Scientist: The target is sporulation protein YqfC from Coprobacter fastidiosus.

Target sequence: MKNLYVDDFSHTVQISKLSIGLNVSEAGVIKEIEPNQFVRVKSIEGNSVIKLENTVGDGILLSEGETEYFFIDRHIELVSGSVNIMY

Starting minibinder: SERIELLLIIIFAILARLSRFFGSDFVRELAAAVAAGDDAAMIRVVRRHIRRIRRRLRESDSEEERHEYQRLDSNLQSLLALLKARQAEEEDSS

The two are predicted to dock like this:
Amino acid sequence: MKNLYVDDFSHTVQISKLSIGLNVSEAGVIKEIEPNQFVRVKSIEGNSVIKLENTVGDGILLSEGETEYFFIDRHIELVSGSVNIMY
Amino acid sequence: SERIELLLIIIFAILARLSRFFGSDFVRELAAAVAAGDDAAMIRVVRRHIRRIRRRLRESDSEEERHEYQRLDSNLQSLLALLKARQAEEEDSS
């Protein structure tokens, strides 16, 4: 039940005409993302790895098409792969 | 508004995932801190569980387990950041 709300809401946001949707394929800190907000990240093609300012180890793996929400305290970095970010 | 509804959905999904993994201990400890209105206690509960997940991450030999623990760590970090932001706002209001 709870997952259905997130999935439905995520699809609605993903279809939005909002100009703040961003496709990122270049590794590094994503400068367009300001701190102190949630973002939705979806892996576009293949696997992607991201890091937040407090991530330990190799990073957070998203499989192709997988979506996750992150609260950005300071920054978000794309380590590898490519993602769509809604903010 | 739509942003508030999205935020509530995200927070609820995060709490459900954490409760599923940590079980009744997490729920009980966090609920007690919420009932007491004790922001510092809420933060302590979240930080304790971050330490538990990071220890499991360091000790895990399974790539699949490490991916799961990384995701749970990110969920706990998101909660921690929200709680710290809430605490700062309340200090400014008092």

Colleague: Every structure and binding outcome here comes from computational prediction, not from measurement.

Scientist: Does the binder attach better after the substitution I14L?

Colleague: No, it's predicted to attach about as before. In helix 1, isoleucine packs against target F38, whereas leucine only grazes target Y69. New contacts elsewhere, including binder L7 against target F9, may compensate. The starting design remains the current lead.

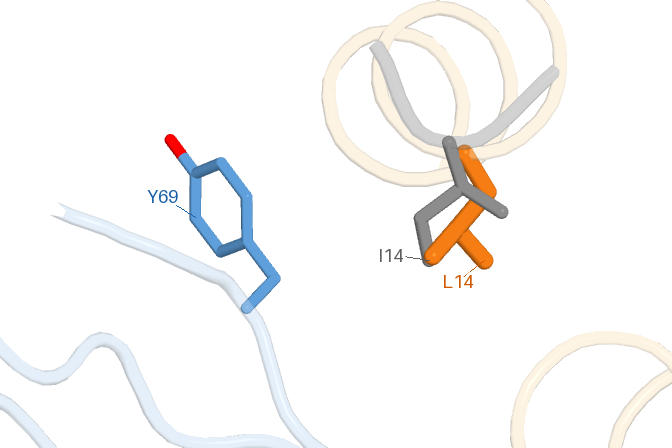
I14L near target Y69, with the old side chain gray, the new one orange and target residues blue. In every panel, a dashed line is a polar contact in that particular model; a bond that most other predictions lack is treated as absent in the text.

Scientist: Is R71V favourable or unfavourable for binding?

Colleague: Strongly unfavourable in the prediction, with no reliable pose. This helix 4 arginine forms salt bridges with target E66 and E68 and hydrogen-bonds to the backbone of target L61. Valine's short, uncharged side chain can do neither, which probably explains the loss.

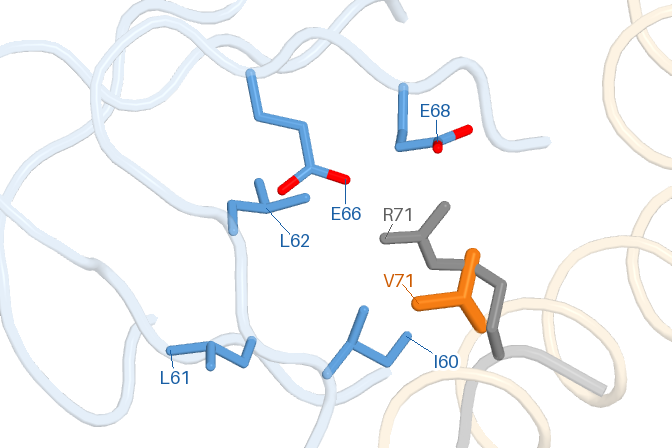
R71V with target L61, E66 and E68.

Scientist: Does A13V weaken or strengthen binding?

Colleague: It weakens predicted binding, and the binder's placement becomes uncertain. This helix 1 alanine has no consistent target contact, so lost contacts don't explain it. Valine's branched side chain may suit the helix less well.

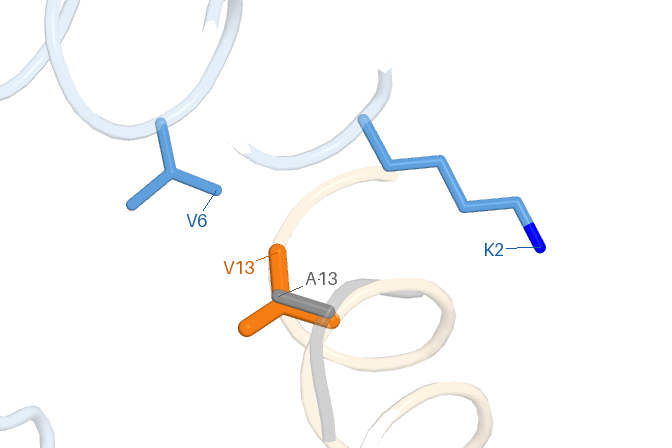
A13V, overlaid on the earlier pose, near target K2 and V6.

Scientist: Does E2M damage binding?

Colleague: It doesn't; modelled binding is stable. Neither residue at this end of helix 1 keeps contact with the target. The current lead stays.

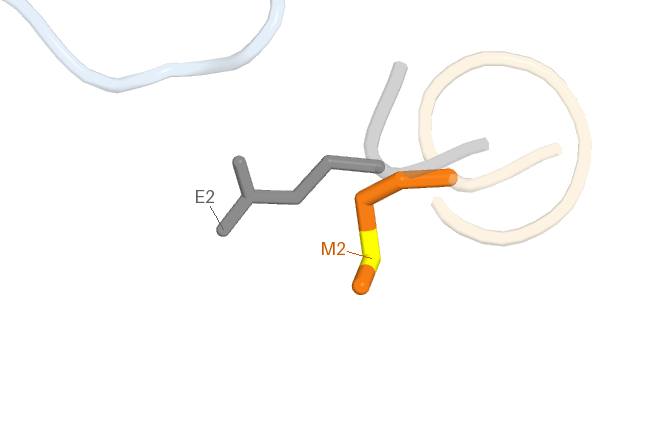
E2M, with no target residue close enough to show.

Scientist: With A85E, does the binder hold on better?

Colleague: No, it's expected to hold less well, and no dependable pose emerges. This helix 4 alanine makes no lasting contact, but it lies near target F71, where a negative charge may be unwelcome.

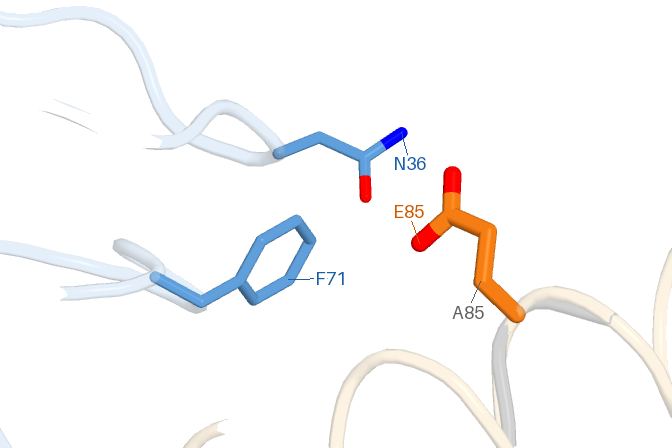
A85E, overlaid on the earlier pose, near target N36 and F71.

Scientist: Is E2F+R71H favourable?

Colleague: It's predicted to be very unfavourable, again without a trustworthy pose. Histidine is shorter than arginine and mostly uncharged, a poor partner for target E66 and E68. Since binder position 2 tolerates methionine, I suspect R71H, though the pair doesn't isolate it.

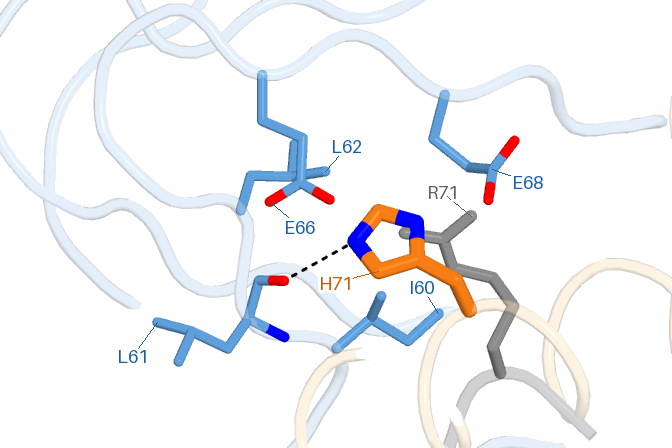
R71H with target L61, E66 and E68.

Scientist: Does A81I+A85L strengthen or weaken binding?

Colleague: It strengthens computed binding and becomes the current lead. The pose shifts, with binder I81 packing against target F71 as alanine does, and binder L85 reaching target F9. Larger nonpolar side chains on helix 4 plausibly cover these aromatic rings better, but neither substitution can be credited alone.

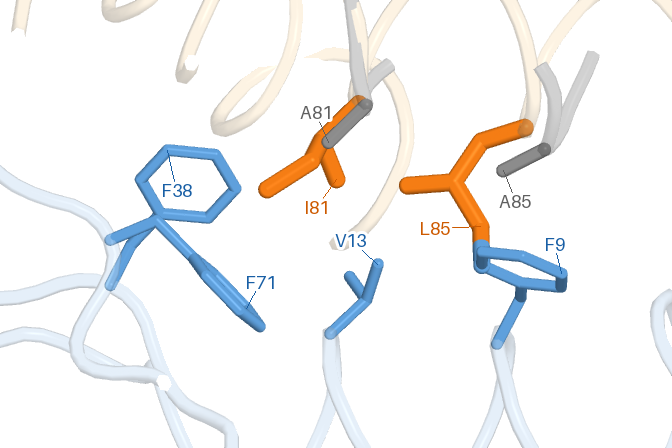
A81I+A85L with target F9, F38 and F71.

Scientist: Does R17K harm binding?

Colleague: It does; predicted binding suffers. Lysine keeps this helix 1 position's salt bridge to target E68 and adds a hydrogen bond to the backbone of target T67, while the pose moves. Those contacts don't explain the decline, though arginine's broader charged group may fit better.

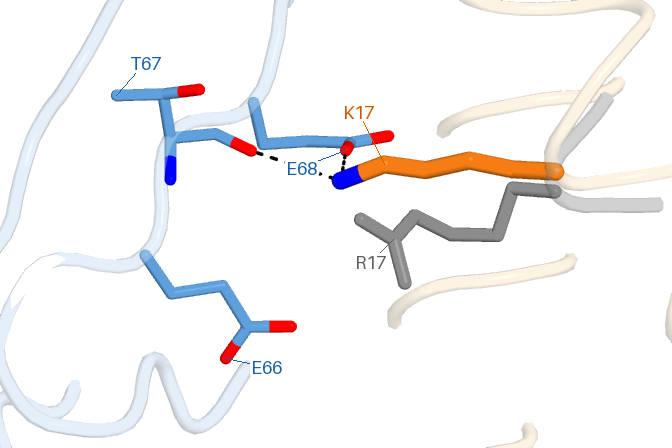
R17K with target E66, T67 and E68.

Scientist: Does E89D make the binder attach better?

Colleague: No, it attaches less well in the prediction. The helix 4 glutamate has no regular partner, while aspartate packs against target Y5 and hydrogen-bonds to its backbone. The contacts give no reason for the drop, and gaining some evidently guarantees nothing.

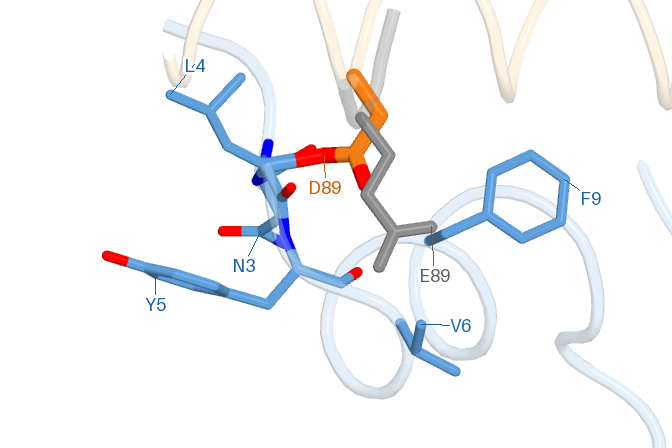
E89D with target Y5 and F9.

Scientist: Is S74I favourable or unfavourable?

Colleague: Highly unfavourable, as modelled. This helix 4 serine sits against target F70. Isoleucine also touches target L52 and I60, but the pose changes and binder S78 loses its hydrogen bond to the backbone of target F71. The site is hydrophobic but seemingly too tight for the extra bulk.

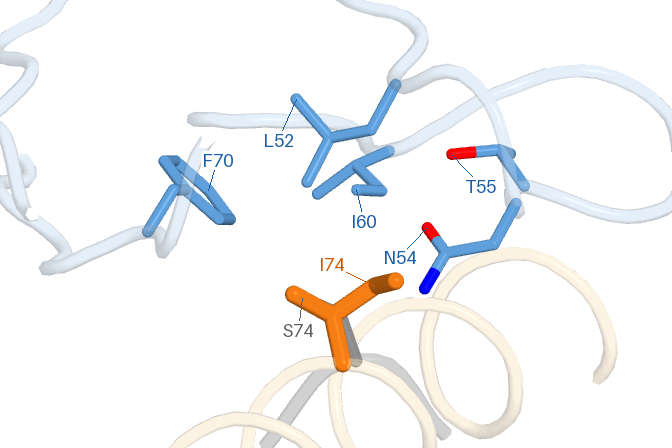
S74I with target L52, I60 and F70.

Scientist: Does L6R weaken or strengthen the interaction?

Colleague: It's predicted to weaken it. In the current lead, this helix 1 leucine packs against target K17 and L18. Arginine merely brushes target S16, the binder shifts, and its S78 leaves target F38. Positive charge near the target's K17 may be a poor match.

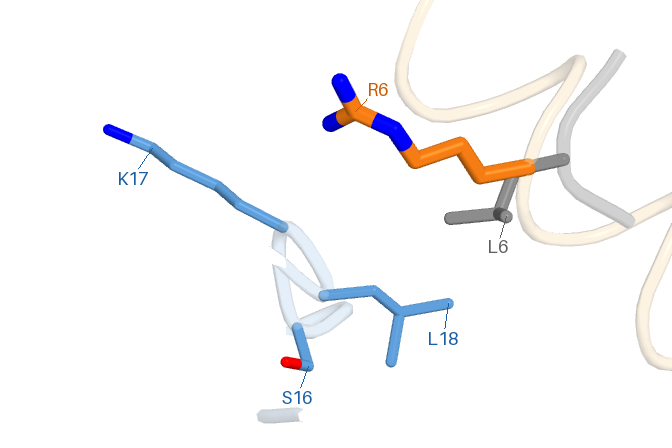
L6R with target S16, K17 and L18.

Scientist: Does L6Q damage binding?

Colleague: It doesn't; predicted binding improves greatly, making this the current lead. Glutamine packs against target F38 and F71 instead of K17 and L18. In the shifted pose, binder I9 gains target F38 and Y69, and binder S74 gains target I60, while binder S78 and L82 leave F38. Losing leucine can't be the whole explanation, given the arginine result. A neutral polar side chain may let helix 1 settle better onto the aromatic strand residues.

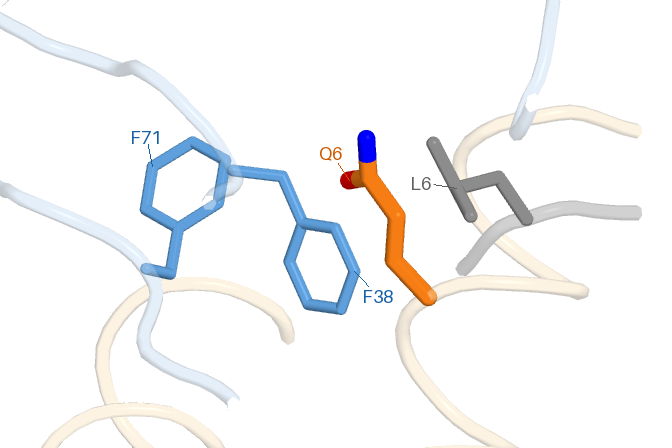
L6Q with target F38 and F71.

Scientist: Does the binder attach better with D92L?

Colleague: No, computed binding is about the same. Neither residue near the end of helix 4 engages the target consistently. Binder E5 picks up target I15 to no evident benefit, so D92L isn't kept.

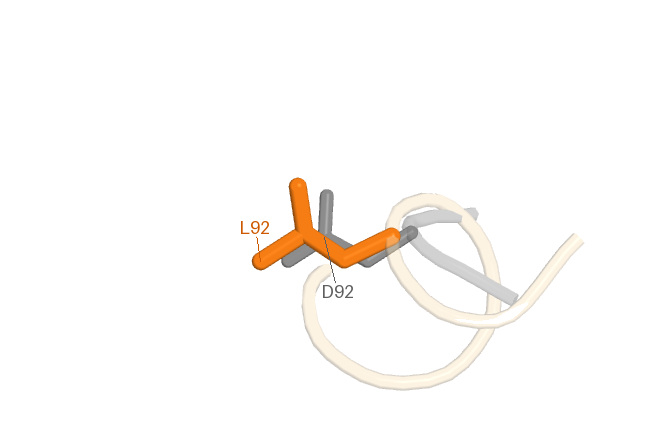
D92L, with no target residue near enough to draw.

Scientist: Is N75L favourable for binding?

Colleague: Favourable, by prediction, and it becomes the current lead. This helix 4 asparagine hydrogen-bonds to target E68, whereas leucine packs against it. Binder R17 also gains a salt bridge with target E66, and binder Q70 packs against target G59. Leucine may fit glutamate's carbon stem and steady the helix, leaving the charge to nearby arginines.

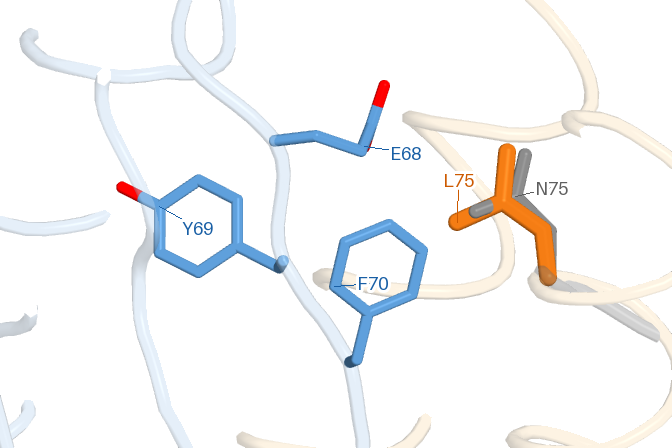
N75L with target E68, Y69 and F70.

Scientist: Does E5R+L75R strengthen or weaken binding?

Colleague: It sharply weakens modelled binding. Binder R5, in helix 1, only skims target L18. Binder R75 forms a salt bridge with target E68, but the pose shifts and binder R17 loses its own. Binder R71 also loses its hydrogen bond to target L61, and binder S78 leaves target F70. Another arginine may crowd the acidic site, although either substitution could be responsible.

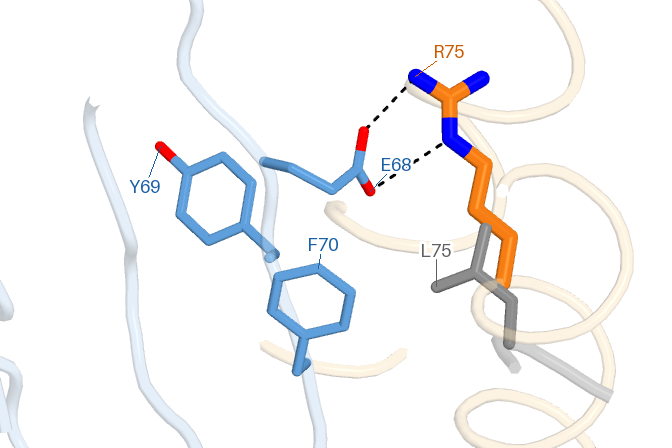
L75R with target E68, Y69 and F70.

Scientist: Does A13I hurt binding?

Colleague: It does; binding is expected to suffer. Alanine hardly touches target E68. Isoleucine packs against target Y69, but binder Q70 loses its hydrogen bond to the backbone of target G59. Valine and isoleucine both branch close to the backbone, so this position may prefer something small and helix-friendly.

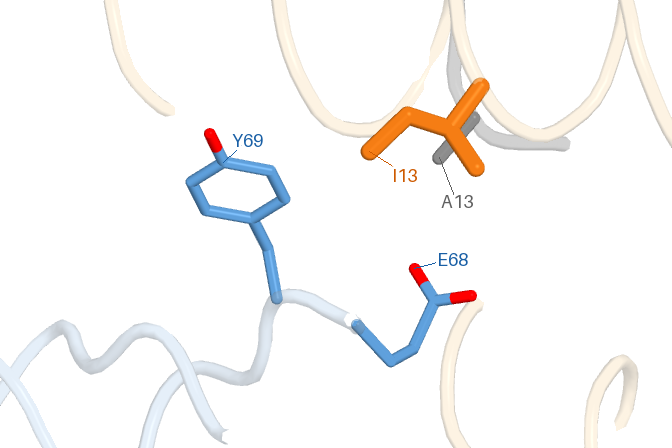
A13I with target E68 and Y69.

Scientist: Which design is best overall?

Colleague: The one carrying L6Q+N75L+A81I+A85L. It's predicted to bind far better than the starting design, with a confidently modelled interface.

Final sequence: SERIEQLLIIIFAILARLSRFFGSDFVRELAAAVAAGDDAAMIRVVRRHIRRIRRRLRESDSEEERHEYQRLDSLLQSLLILLKLRQAEEEDSS

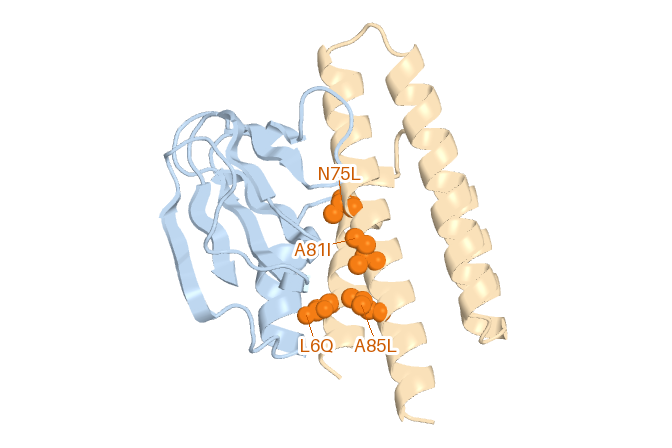
The final complex, with the target pale blue, the binder pale orange and substituted side chains as orange spheres.

Scientist: What does this target want from a binder?

Colleague: The predictions favour nonpolar packing over its aromatic strand residues. Binder I9 and I10 cover target F38 and Y69, with neutral Q6 also against F38, while binder I81, L82 and L85 meet target F71.

At the target's acidic E66 and E68, they favour arginines at binder positions 17 and 71, with leucine at 75. Small serines fit at binder positions 74 and 78, against target F70. Hydrogen bonds to the target's backbone complete the interface: binder R54 to N54, Q70 to V56 and G59, R71 to L61, and S78 to F71.

On the binder, they argue against replacing either of the arginines at 17 and 71, adding bulk at 13 or 74, and putting arginine at 6, glutamate at 85 or aspartate at 89. Arginines at 5 and 75 together are also disfavoured. A new contact often fails to help when it displaces an established one.